# An antibody Fv against a DUF7673 domain

The target was a DUF7673 domain-containing protein from Methylococcaceae.

Target sequence: MAAYDPADTHEEDRNQAVNEFLHRLNAFDAERQSALEAGVPALGRLAKIAGGDTGQASKVRRFLLGLYNGPRFPFVLTELRGLDKQLFEDCMSVLRLDARATIKEVHQYFTNGSDLFEKWAKLESKR

Starting Fv, with heavy (HC) and light (LC) chains each numbered sequentially: VH: EVQLVESGGGLVKPGGSLKLSCAASGFSVRYYWMSWVRQTPEKRLEWVAMIKSYGDETYYPDSVKGRFTISRDNAKNTLYLQMSSLRSEDTAMYYCARIDYFGQFEYWGQGTLVTVSA VL: DIQMTQSPASQSASLGESVTITCLASQTILVILAWYQQKPGKSPQLLIYAASVLADGVPSRFSGSGSGTKFSFKISSLQAEDFVSYYCQQHFSSFTTFGGGTKLEIK

All structures here were modelled, and every effect on binding is a prediction drawn from them, not a measurement.

## The heavy chain at target T111 and N112

The first design carried HC Y31D/Y101L. HC Y31, in CDR-H1, had made a backbone hydrogen bond to target N112. HC Y101, in CDR-H3, had lain against target A47, F110 and L116, its backbone bonded to that of T111. With these swaps, the modelled complex seemed more tightly bound, and it became the parent.

Both backbone bonds survived. HC L101 touched target G44, A47, K48 and F110, while HC D100 and E106 replaced LC D56 as the salt-bridge partners of target K48. Leucine may have fitted this helix face better than tyrosine, although the credit could not be divided between the swaps.

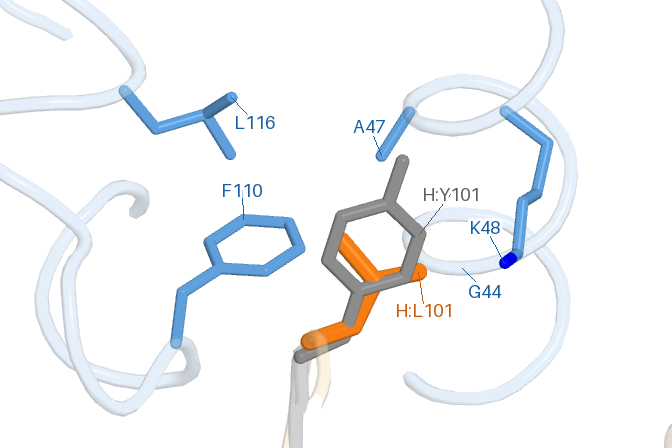
HC Y101L beside target G44, A47, K48, F110 and L116, with the old side chain gray, the new one orange and target residues blue. Throughout, dashed lines are the polar contacts of just the one model drawn; the discussion ignores those that don't recur across predictions.

Next came HC S53A, at a CDR-H2 serine that hydrogen-bonded to target N112. The prediction was a setback, and the parent was kept. Alanine only grazed N112, and the salt bridge from HC D100 to target K48 also disappeared. The serine hydroxyl probably mattered as a polar partner for the asparagine amide.

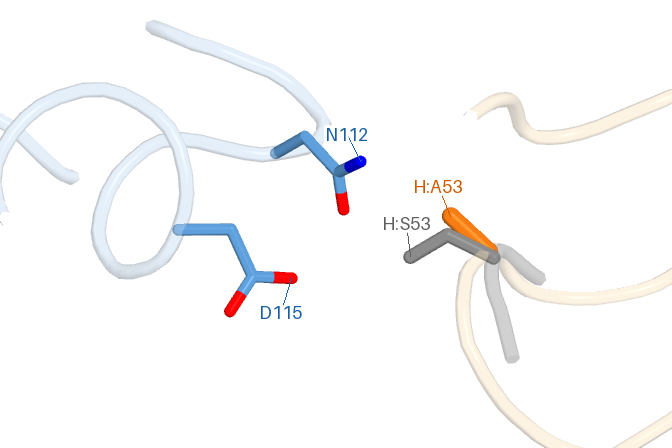
HC S53A with target N112 and D115.

HC S28T/W33H/E106D was then combined with LC V31P. HC S28 had no stable contact, HC W33 rested on target T111 and N112, HC E106 paired with target K48, and LC V31, in CDR-L1, touched target V40. Predicted binding improved, and all four swaps were carried forward.

The pose shifted. HC T28 and D106 made no lasting contact, and HC H33 kept N112. LC P31 covered both target L36 and V40, and HC L101 added a backbone hydrogen bond to target T111. Proline may have stiffened its loop while presenting a nonpolar ring to the helix, but its contribution was not isolated.

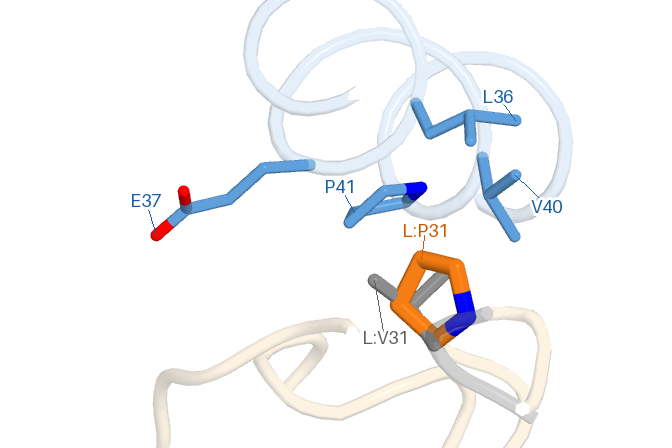
LC V31P with target L36, E37, V40 and P41.

## The patch around target V40 and its neighboring loops

Another design joined HC F102L to LC L30Y/I32F. HC F102, in CDR-H3, had nestled among target L43, G44, Y109 and F110. LC L30 had touched target L36, K104 and Y109, and LC I32 had brushed V40 and Y109. With these swaps, the modelled complex seemed far more loosely bound, so the parent stood.

In a shifted pose, HC L102 retained only Y109 and F110, LC Y30 met Q33 and L36, and LC F32 met V40. HC L101 lost its added bond to target T111. Two new aromatic rings in CDR-L1 may have displaced the binder, with the smaller HC side chain possibly contributing.

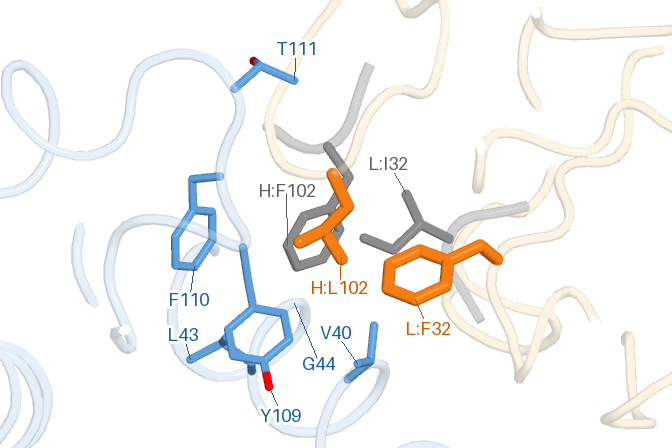
HC F102L and LC I32F with target V40, L43, G44, Y109, F110 and T111.

HC Y54K/G55S in CDR-H2 and LC T96S in CDR-L3 changed residues that had no persistent contact with the target. The predicted result was an improvement, and this design became the parent. HC K54 just reached target D115, neither serine engaged the target, and HC L101 gained target L116. A lysine near an aspartate could have offered some attraction, but these contacts explained little of the gain.

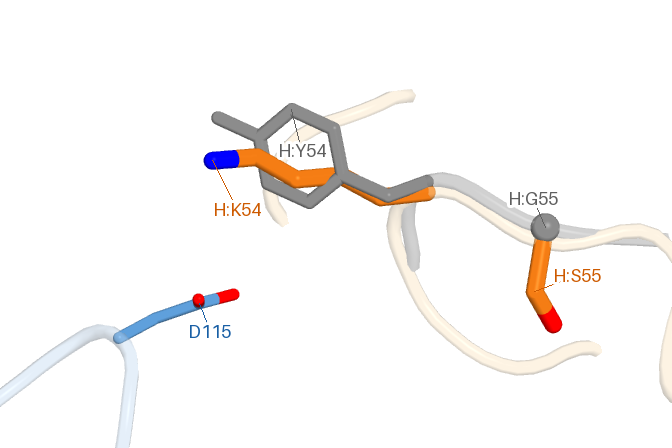
HC Y54K/G55S near target D115, with the old binder laid onto the new pose.

HC D100G removed the side chain from a CDR-H3 residue whose backbone hydrogen-bonded to target T111. Computed binding worsened, and the aspartate was retained. Glycine preserved the bond, and LC I32 even gained contact with target V40, so the contacts did not account for the loss. A more flexible loop, or less negative charge near target K48, could have been responsible.

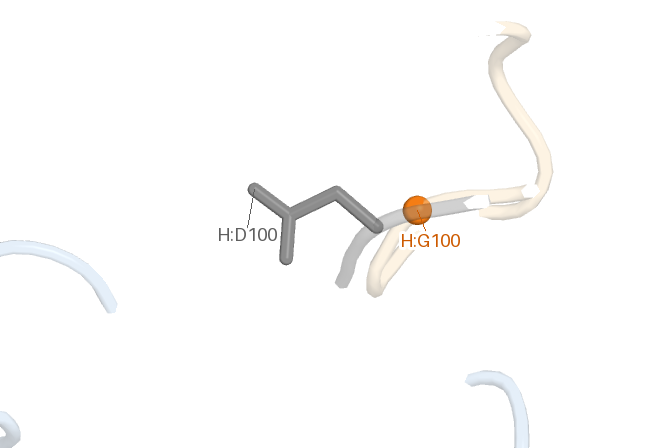
HC D100G, with no target residue close enough to be drawn.

The next design combined HC Y59L with LC P31L/F92Y/F95M. HC Y59, in CDR-H2, had skimmed target E11, and LC P31 had covered target L36 and V40. In CDR-L3, LC F92 had rested on target V18 and N19, while LC F95 had no regular partner. With these swaps, predicted binding seemed much looser, and none was adopted. The model could not place the binder with confidence, which left no reliable new contacts and no way to assign blame.

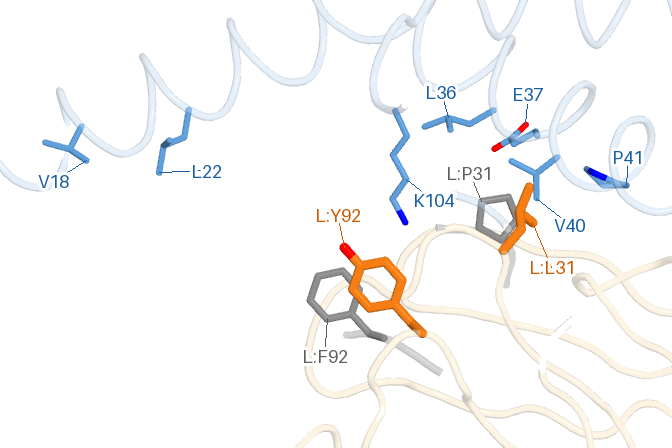
LC P31L/F92Y with target V18, L22, L36, E37, V40, P41 and K104.

## CDR-H3 and the helix bearing target K48

HC Q104E put a negative charge at a CDR-H3 position that had no steady contact with the target. The prediction was an improvement, and the design became the parent.

The glutamate made no stable contact either, but the surroundings of target K48 changed. HC D100 took over the salt bridge from LC D56, and HC L101 and LC Y49 both came against the lysine, with L101 leaving target L116. The effect was probably indirect: a more acidic loop may have drawn K48 toward CDR-H3.

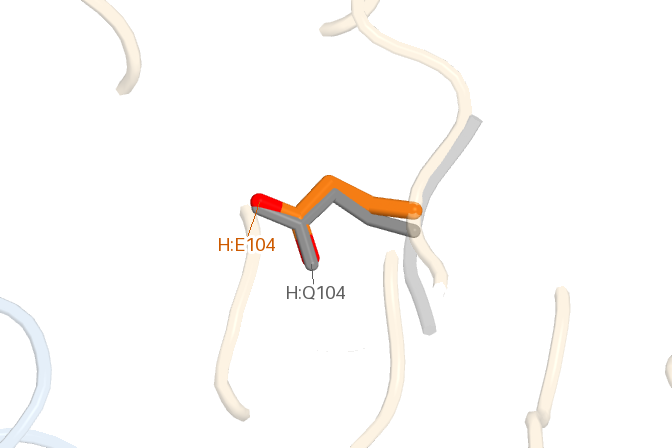
HC Q104E, with no target residue near enough to appear.

HC F102L was then paired with LC F92Q. HC F102 had touched target V40, G44, Y109 and F110, and LC F92 had touched target N15 and V18. Predicted binding held about level, and the parent was kept.

HC L102 again reached only Y109 and F110, LC Q92 lost hold of the target, and HC H33 and S53 let go of target N112. New contacts, from HC L101 to target L116 and LC Y49 to target G44, may have compensated. Neither phenylalanine appeared indispensable in this combination.

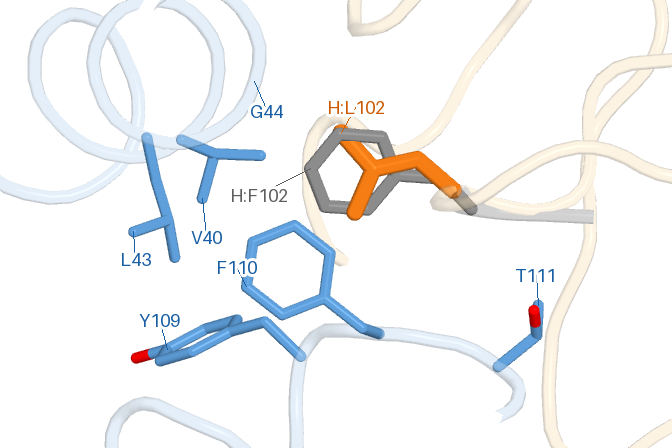
HC F102L with target V40, L43, G44, Y109, F110 and T111.

HC L101I came with LC L30V/P31Y. HC L101 had lain against target A47, K48 and F110 while hydrogen-bonding to T111 through its backbone. LC L30 had touched target L22 and K104, and LC P31 target L36 and V40. With these swaps, the modelled complex seemed far more loosely bound, and they were dropped.

The pose moved, leaving HC I101 on F110 and L116, away from A47 and K48, and breaking the HC D100 salt bridge. LC V30 met L36 instead of its former partners, and LC Y31 spread over L36, E37 and V40. Isoleucine's branch next to the backbone may have fitted poorly, though the reshaped CDR-L1 could equally have moved the binder.

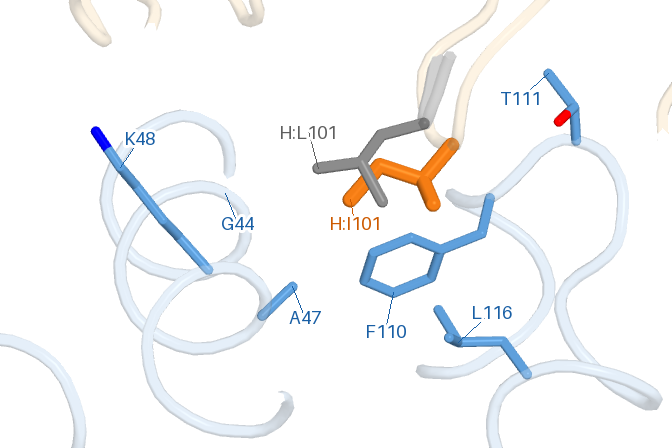
HC L101I with target G44, A47, K48, F110, T111 and L116.

HC L101W was tried with LC P31V/F92Y/F95H. The parent's HC L101 sat on target A47, K48 and F110, LC P31 on L36 and V40, and LC F92 on N15 and V18, while LC F95 had no steady partner. The predicted outcome was a large setback, leaving the parent in place.

Tryptophan kept the leucine's packing partners and added target L116, and HC K54 formed a salt bridge with target D115. However, the pose shifted, HC H33 lost its hydrogen bond to target T111, and HC D100 lost target K48. LC V31 slid from L36 toward E37 and P41, and neither LC Y92 nor H95 held the target. Local gains apparently failed to offset disruption elsewhere, for which any of the swaps might have been responsible.

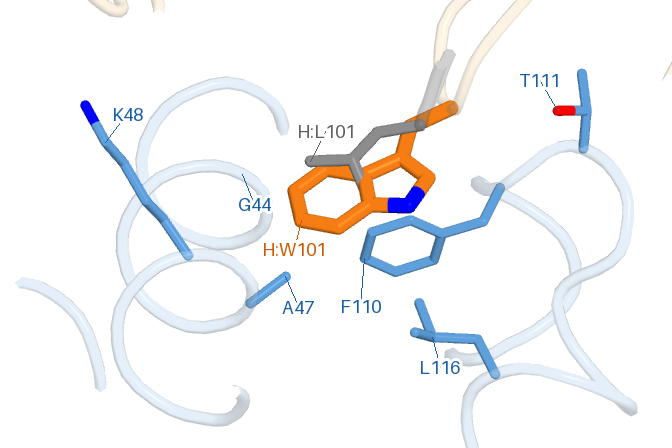
HC L101W with target G44, A47, K48, F110, T111 and L116.

## Positions along the target's V40–K48 and Y109–N112 stretches

HC D31E/G103I and LC A50P were introduced together. HC D31 had grazed target N112, HC G103 in CDR-H3 had grazed T111, and LC A50 in CDR-L2 had rested on V40. Predicted binding worsened sharply, and the parent stayed. No trustworthy pose emerged. Replacing a glycine with a bulky residue or inserting a proline can each distort a loop, but such an explanation remained conjecture.

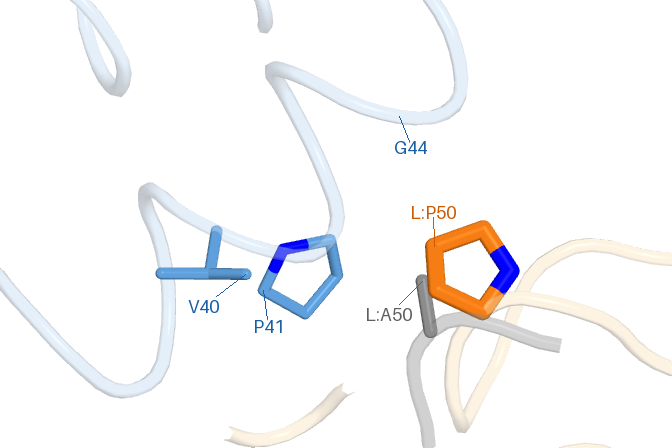
LC A50P with target V40, P41 and G44.

Another design set HC F102L alongside LC I32T/F92I/S94G. HC F102 had contacted target V40, G44, Y109 and F110, and LC F92 target N15 and V18. LC I32 had lightly touched target V40 and Y109, and LC S94 target E11. With these swaps, the modelled complex seemed more loosely bound, and it was set aside.

HC L102 kept only Y109 and F110, LC I92 kept only N15, and LC T32 and G94 brushed V40 and E12, respectively. As the pose shifted, HC H33 lost its bond to target T111 and its packing on N112, and HC L101 left A47. Several smaller side chains together probably thinned the interface more than a new salt bridge from HC K54 to target D115 could repay.

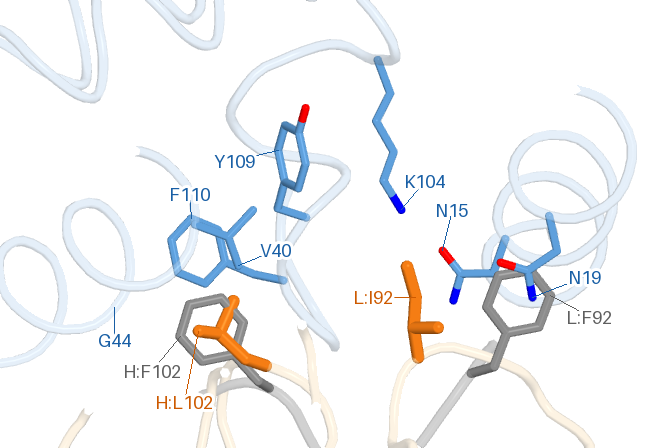
HC F102L and LC F92I with target N15, N19, V40, G44, K104, Y109 and F110.

HC Y59R/L101M replaced the tyrosine at the fringe of target E11 and the leucine on target A47, K48 and F110. The prediction was a setback, and neither swap was kept.

Arginine found no lasting partner, despite the nearby glutamate. Methionine retained A47, F110 and the backbone bonds to T111, but not K48, whose salt bridge passed from HC D100 to LC D56. HC H33 also stopped packing on target T111 and N112 in the altered pose. An unbranched, flexible side chain may have seated CDR-H3 less firmly, although the arginine could have shared the blame.

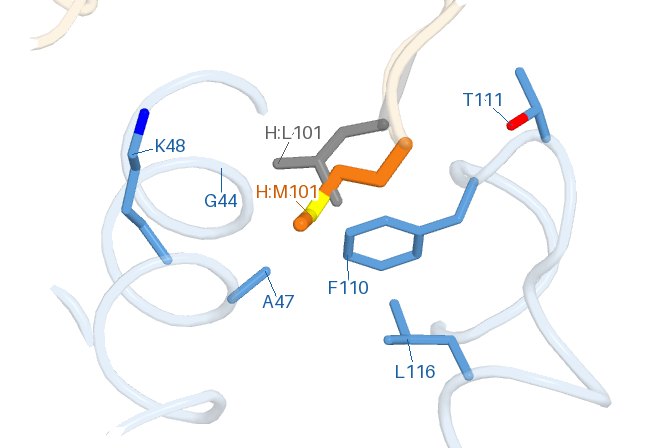
HC Y59R/L101M shown at the L101M swap, with target G44, A47, K48, F110, T111 and L116.

HC L101H changed only that leucine, which lay against target A47, K48 and F110. Computed binding worsened greatly, and the parent was retained.

Histidine preserved the backbone bonds to target T111 but lay on F110 and L116, away from A47 and K48. The pose shifted, HC D100 lost its salt bridge, and HC F102 traded target V40 for L43. A flat, polar ring probably suited this largely nonpolar site poorly, and the backbone bonds alone did not seem able to hold the pose.

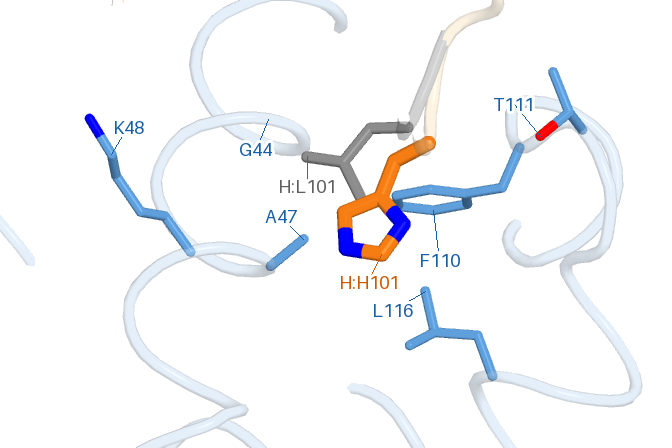
HC L101H with target G44, A47, K48, F110, T111 and L116.

## The interface as a whole

The best design was the one completed by HC Q104E. It carried HC S28T/Y31D/W33H/Y54K/G55S/Y101L/Q104E/E106D and LC V31P/T96S, had a confidently modelled interface, and was predicted to bind far better than the starting Fv.

Final sequence: VH: EVQLVESGGGLVKPGGSLKLSCAASGFTVRDYHMSWVRQTPEKRLEWVAMIKSKSDETYYPDSVKGRFTISRDNAKNTLYLQMSSLRSEDTAMYYCARIDLFGEFDYWGQGTLVTVSA VL: DIQMTQSPASQSASLGESVTITCLASQTILPILAWYQQKPGKSPQLLIYAASVLADGVPSRFSGSGSGTKFSFKISSLQAEDFVSYYCQQHFSSFSTFGGGTKLEIK

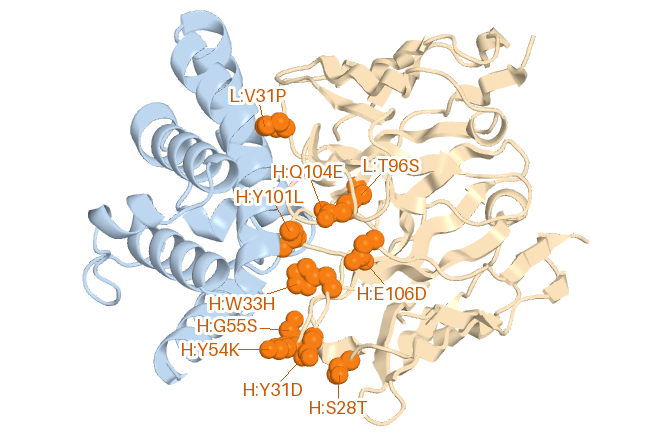
The final complex, with the target pale blue, the binder pale orange and side chains that differ from the start as orange spheres.

The predictions favored a CDR-H3 that bonded through its backbone to target T111 and placed leucine at HC 101 against target A47, K48 and F110. Histidine there was unfavorable by itself, and isoleucine, tryptophan and methionine appeared only in designs predicted to bind less well. Acidic residues were preferred at HC 100, which paired with target K48, and at HC 104, which needed no direct contact. Target N112 was best served by the hydroxyl of HC S53, with HC H33 alongside.

Around target L36, V40, Y109 and F110, the favored partners were nonpolar: HC F102 and LC L30, P31 and A50. Leucine at HC 102 covered less surface and at best broke even. At the edges, LC F92 lay on target N15 and V18 but seemed replaceable, while LC S67 hydrogen-bonded to target Q33 and E37, and LC S93 to target E11.

The predictions argued against glycine at HC 100 and alanine at HC 53. Less firmly, because the swaps came in groups, they also argued against aromatic bulk in CDR-L1, replacing LC P31, and substitutions at HC G103 or LC A50.